Designing a minibinder against a Cereibacter chemotaxis protein

The target, a chemotaxis protein from Cereibacter (possibly one domain of it): MSGPQTTPLRVVLERLAVQLDRLAAMSGEIEEAVGHDIAAAGGRLGGGEILQSLDDLVQSLAGLTAYVGRLGQDMGMEPMVNIHDAVAAVRQRSLATALAGQECERVESGSADFF

The starting binder, 67 residues long: SIEKIKKRAKKALKILEGFDEIFEDLINDLDDDDDGKDIKKHLKLAKKFAKIAIELFEVLIDIAENA

The predicted pose of the binder on its target:
Amino acid sequence: MSGPQTTPLRVVLERLAVQLDRLAAMSGEIEEAVGHDIAAAGGRLGGGEILQSLDDLVQSLAGLTAYVGRLGQDMGMEPMVNIHDAVAAVRQRSLATALAGQECERVESGSADFF
Amino acid sequence: SIEKIKKRAKKALKILEGFDEIFEDLINDLDDDDDGKDIKKHLKLAKKFAKIAIELFEVLIDIAENA
Repeated sequence: MSGPQTTPLRVVLERLAVQLDRLAAMSGEIEEAVGHDIAAAGGRLGGGEILQSLDDLVQSLAGLTAYVGRLGQDMGMEPMVNIHDAVAAVRQRSLATALAGQECERVESGSADFF
Repeated sequence: SIEKIKKRAKKALKILEGFDEIFEDLINDLDDDDDGKDIKKHLKLAKKFAKIAIELFEVLIDIAENA
């Protein structure tokens, strides 16, 4: 393996925005599923706080996605950063792979690895 | 700037840590009966998504500190 990984911070931010967007979408699917389950329970569960908290999470992830994406768009190809140690500490293997930029040859399935 | 990125990522961590606590409390309030079981499973997954988002911002901070 040749020298250390150096990556434009802009690219790191773009990769992060992609992962946050995926989390926002998956959280929205959870909110929909929970809404169905609460309705099926016929009011036995006090579901308003649950649904509000899920909506708050979805909105927060969407806002963070947009903000991180905009930070990346405002940057050029500098600064260059070494991502090696930070990526090595990531516990979720599919996440580490995505942040390292190694998903470019896989075709699909990244989100399944998060579960 | 890099300092703005670090400042914003730390704020994002505080927000996401709040969700971890909220979902833990909601999970603990639900029974394991037929009505609550599937909802509890979904809330555990939402909590996991918040934790993954936390990890993403921790990575960003670590990278920015070494820039």

The site was mostly helical and rich in leucine, isoleucine and valine, with charged residues such as target D37, R44 and R91 among them. The binder met it with two helices joined by a loop. Each design was compared with the parent, meaning the best design up to that point. All structures and effects described here were computed from predicted models of the interface, and none was measured.

1. The first design made the replacements F49K+I52K+E55D+L56M in the second helix. Binder F49 had rested on target L23, M26 and I30, I52 on target L23, and L56 among target L16, Q19, L20, L95 and L99, while E55 hydrogen-bonded to the target R91 backbone. It ranked far worse and was dropped. The model could not place it reliably, so no new contacts could be read. Putting lysines against a hydrophobic surface was a plausible cause, although no replacement was tested alone.

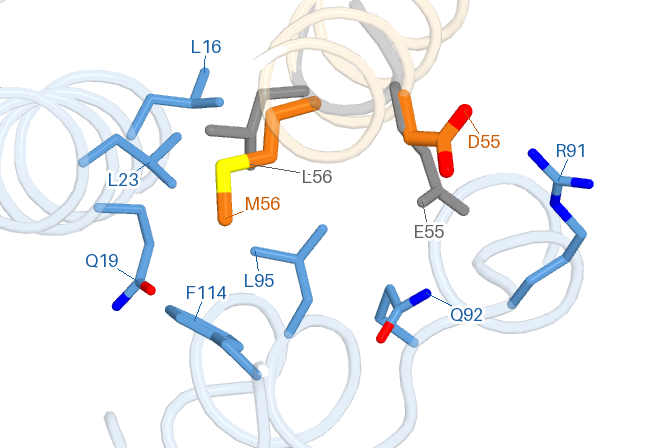
L56M and E55D overlaid on the parent's pose near target L16, Q19, R91 and L95, with old side chains gray, new ones orange and target residues blue. Each close-up shows one of several predicted models, with close polar atoms joined by dashes; the description keeps to bonds found in a majority of the models.

2. H42I+A53I+L60N also changed the second helix. Binder H42 had lain against target I30, A33 and V34, A53 had grazed target L20, L23 and L61, and L60 had met target L13 and L16. The predicted effect was strongly negative, and the parent stayed. The binding geometry was uncertain, but an asparagine buried among leucines, or an isoleucine crowded into an alanine's space, could have been responsible.

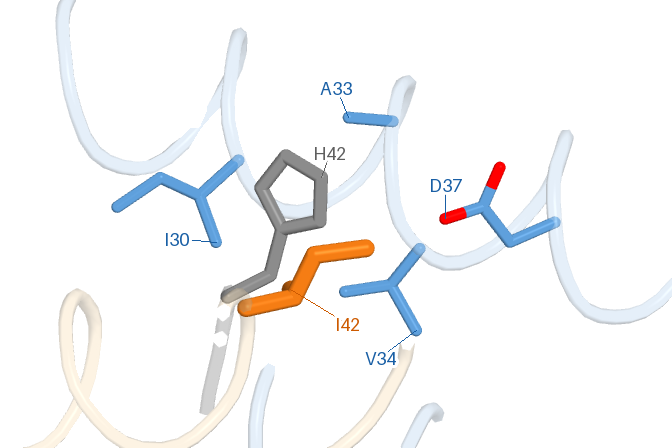
H42I with target I30, A33, V34 and D37.

3. Next came I15V+L45I+F57Y+D62P. Binder I15 had only brushed target S60, L45 had contacted target I30 and F115, F57 target L20, L64 and V68, and D62 target A86. This was a poorer predicted binder and was set aside. Y57 added a hydrogen bond to the target L64 backbone, but I45 lost target F115 and binder I2 lost target P79. Proline lacks the amide hydrogen a helix needs, so P62 may have disturbed the end of the second helix.

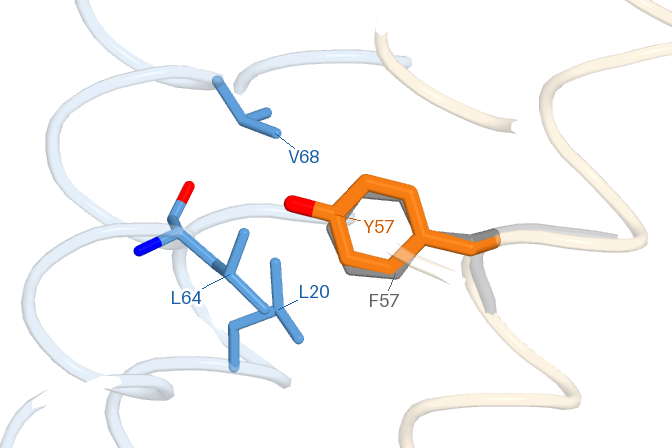
F57Y with target L20, L64 and V68.

4. F49V alone shortened the second-helix side chain facing target L23, M26 and I30. The design ranked better and became the parent. V49 kept target L23 and M26, while both it and binder H42 lost target I30. The contacts did not explain the gain. Perhaps the ring had been too bulky, and valine eased the fit while remaining hydrophobic, unlike the earlier lysine.

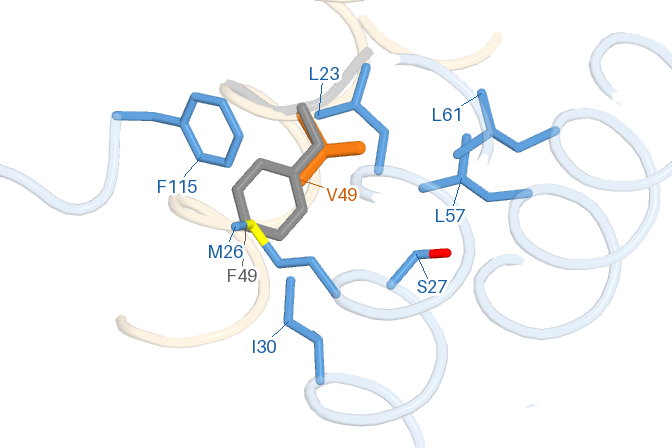
F49V among target L23, M26, S27 and I30.

5. L26Q+H42K+L56G involved both helices. Binder L26 had touched target E49 and I50, H42 target A33 and V34, and L56 the leucine-rich patch around target L16 and L95. By the model, this design was more likely to bind, and it was carried forward. Q26 hydrogen-bonded to target S53, and K42 formed a salt bridge with target D37. G56 gave up most of the leucine's contacts, yet binder I52 reached target L95 and E55 gained a hydrogen bond to the target Q92 backbone. Removing bulk may have let the helix settle closer, but the credit could not be divided among the replacements.

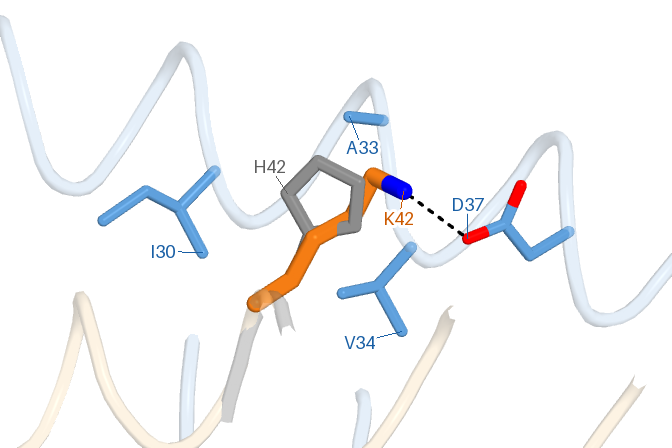
H42K beside target I30, A33, V34 and D37.

6. In F19Y+I39H+A46S, each replacement added polarity. Binder F19, in the first helix, had lain over target D56, L57 and S60, while I39 and A46, in the second, had met target D37 and I30, respectively. The combination was expected to hurt and was not kept. Y19 hydrogen-bonded to target S60 and the D56 backbone, but H39 and S46 made only glancing contacts, and binder L30, D35 and L43 lost target I50, A41 and L54, respectively. Looser packing around the loop probably outweighed the new bonds.

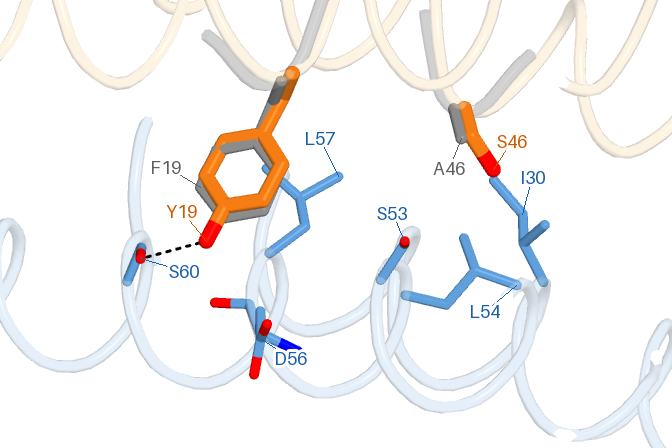
F19Y and A46S with target I30, D56, L57 and S60.

7. R8G+K11E+E55Q+V59A paired changes early in the first helix with others late in the second. Binder R8 had hydrogen-bonded to target Y67, and K11 had no consistent partner. E55 had touched target V90, R91 and L95 and bonded to the R91 and Q92 backbone, while V59 had met target A86 and L99. The predicted effect was positive, making this the new parent. Q55 preserved the backbone bonds, which evidently needed no negative charge, whereas G8 and A59 made little contact. Nothing gained at the interface accounted for the improvement.

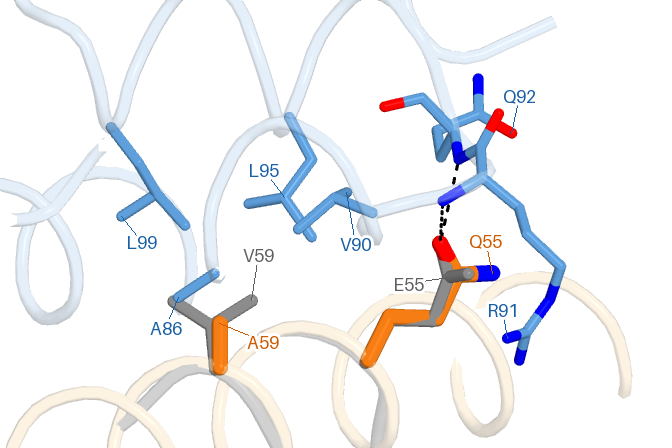
E55Q and V59A near target A86, R91, Q92 and L99.

8. L43I+A46G+F57H+A67S ran from the second helix to the binder's tail. L43 had contacted target I50 and L54, A46 target I30, and F57 target L16, L20, L64 and V68, while A67 had skimmed target V81. The ranking was essentially unchanged, so the parent stood. H57 retained only target L20, I43 lost target L54, and binder D35 lost its salt bridge to target R44. New contacts from S67 to target V81 and binder I5 to target L13 may have compensated.

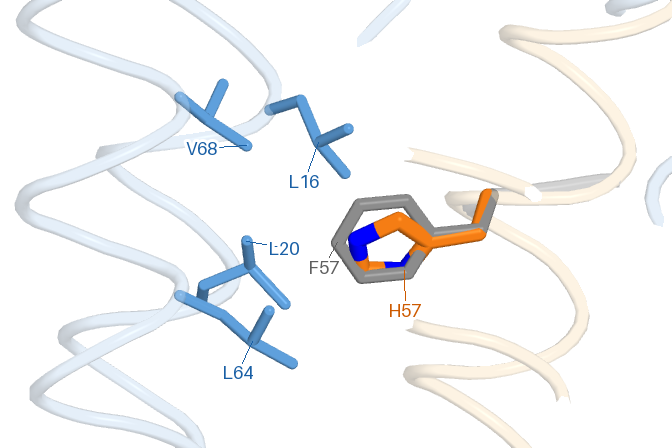
F57H with target L16, L20, L64 and V68.

9. L43Y put an aromatic ring where the second-helix leucine had met target I50 and L54. The predicted effect was neutral, and it was not adopted. Y43 reached target V34 and hydrogen-bonded to the target I50 backbone, but binder Q26 and L30 both lost their hold on that isoleucine. The tyrosine seemed to gain at its neighbors' expense.

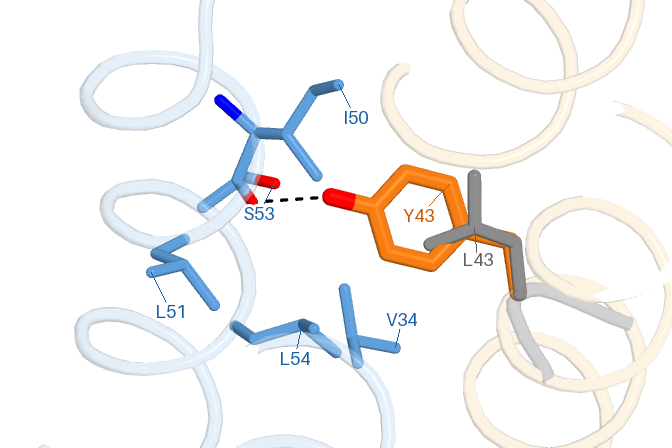
L43Y near target V34, I50 and L54.

10. A46L enlarged the second-helix alanine that had sat against target I30. It ranked level with the parent, which was retained. L46 extended to target S27, L54 and L57, while binder L43 lost target I50 and L54. There was apparently room for leucine, but filling it mostly redistributed the packing.

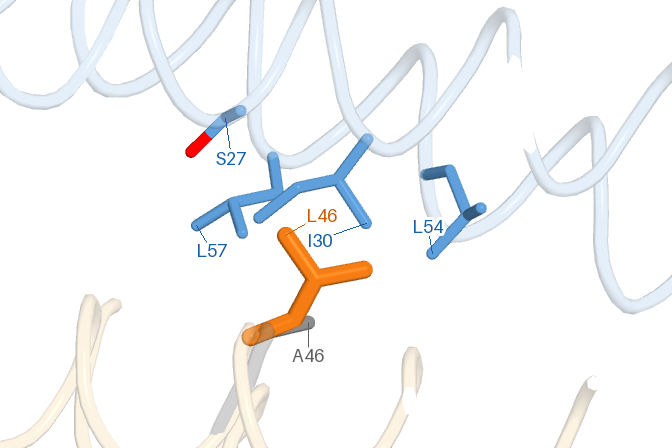
A46L among target S27, I30, L54 and L57.

11. I15L+Q26H+L43Q altered binder I15, loosely beside target S60, Q26, which touched target I50 and bonded to target S53, and L43, against target I50 and L54. The design was about as likely to bind, by the model, and the parent remained. H26 kept the isoleucine contact without the hydrogen bond, and Q43 made only light contact. Neither that bond nor close packing at position 43 appeared essential.

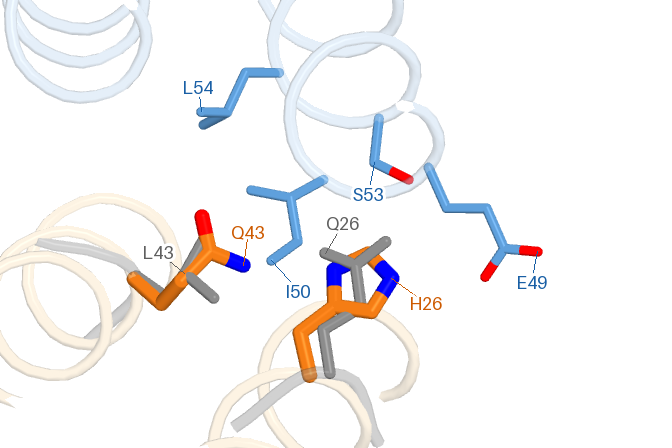
Q26H and L43Q beside target E49, I50, S53 and L54.

12. L45Y+I52N+L60W changed the hydrophobic face of the second helix. Binder L45 had met target I30 and F115, I52 target L23, Q92, L95 and F114, and L60 target L13 and L16. It ranked worse and was discarded. Y45 kept its partners and W60 added target L9 and V12, but N52 lost target L95 and binder I5 lost target L9. An amide in largely nonpolar surroundings, or crowding by tryptophan, could have explained the decline.

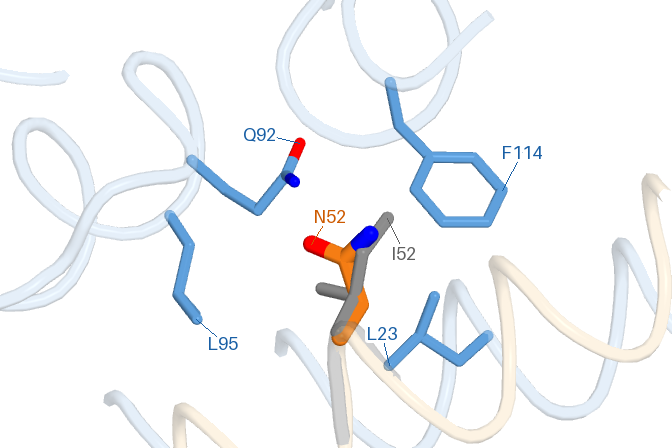
I52N with target L23, Q92, L95 and F114.

13. In L16V+F19W+K48P, the first-helix residues L16 and F19 had covered target L64 and target D56, L57 and S60, respectively, and K48 in the second helix had touched target F115. The result was a poorer predicted binder, leaving the parent in place. V16 scarcely reached target L64, W19 held only target L57, and P48 had no lasting partner. Thinner packing along the first helix and a proline in the middle of the second were both likely liabilities.

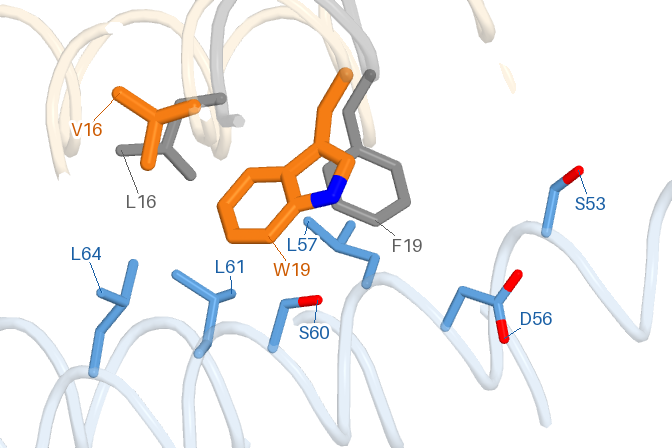
F19W and L16V along target D56, L57, S60 and L64.

14. E58Q removed a charge from a second-helix residue that had just grazed target R91. It was expected neither to help nor to hurt, and was not kept. Q58 made no persistent contact, and binder D62 lost target A86. Any attraction between the glutamate and arginine had probably contributed little.

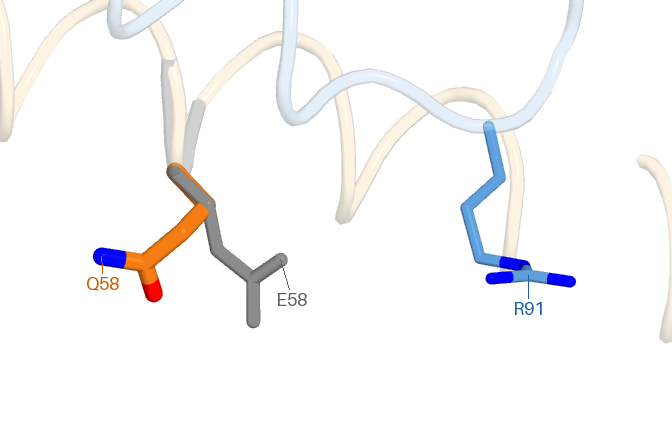
E58Q near target R91.

15. K42R+L60M+D62N made conservative changes along the second helix. Binder K42 had formed the salt bridge with target D37, L60 had met target L13 and L16, and D62 target A86. The ranking hardly moved, and the parent was unchanged. All those interactions survived, suggesting that arginine supplied the same charge and methionine a similar hydrophobic surface.

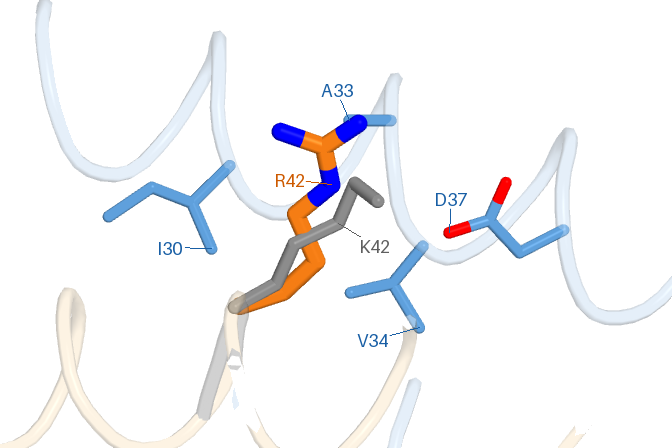
K42R beside target A33, V34 and D37.

16. I22Y+L30V+F57M changed binder I22, loosely against target S53, the loop residue L30, against target I50, and F57, among target L16, L20, L64 and V68. It was a comparable predicted binder and did not displace the parent. Y22 hydrogen-bonded to target S53 and the E49 backbone, but binder Q26 lost its own bond to that serine. V30 drew back from target I50, M57 lost target V68, and binder L16 lost target L64. Gains and losses seemed to cancel.

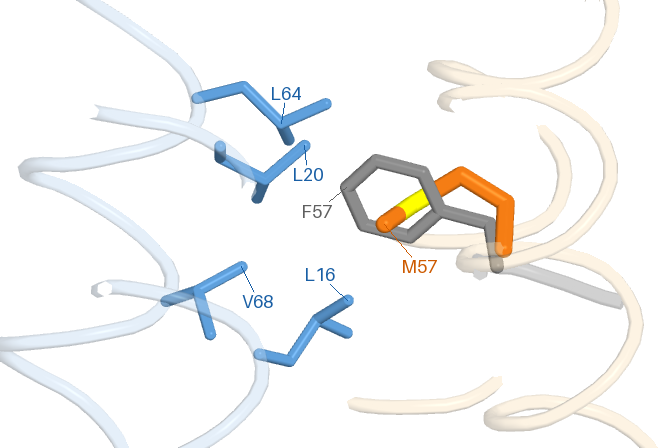
F57M with target L16, L20, L64 and V68.

The best overall was design 7, which carried R8G+K11E+L26Q+H42K+F49V+E55Q+L56G+V59A. It ranked far better than the start, and its interface was predicted with confidence.

Its sequence: SIEKIKKGAKEALKILEGFDEIFEDQINDLDDDDDGKDIKKKLKLAKKVAKIAIQGFEALIDIAENA

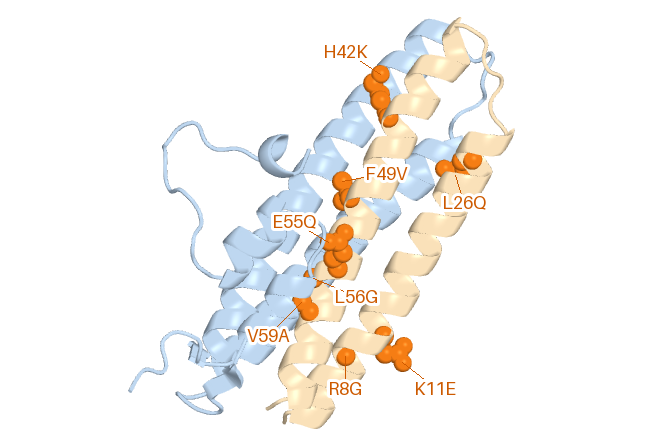
The final complex, with the target pale blue, the binder pale orange and side chains that differ from the start as orange spheres.

For this target, the predictions favored a hydrophobic face of moderate bulk. On the binder's first helix, L16, F19 and F23 covered the target from S53 to L64, although F23 was never varied. On the second, V49 met target L23 and M26, I52 met target L23, L95 and F114, and leucine or methionine at 60 met target L13 and L16. Valine at 49 was the only improvement traced to a single replacement. Small residues at 56 and 59 accompanied gains, while 43, 46 and 57 tolerated some variety.

Among polar contacts, the favored designs had a positive side chain at binder 42 for target D37 and glutamine at 55 for the target R91 and Q92 backbone. Glutamine at 26 bonded to target S53, though that bond appeared dispensable. On the evidence of combined replacements, the predictions argued against prolines in the second helix, lysine at 49, polar residues at 52 or 60, and larger rings at 19 or 60. Extra contacts brought no predicted benefit when neighboring residues lost theirs.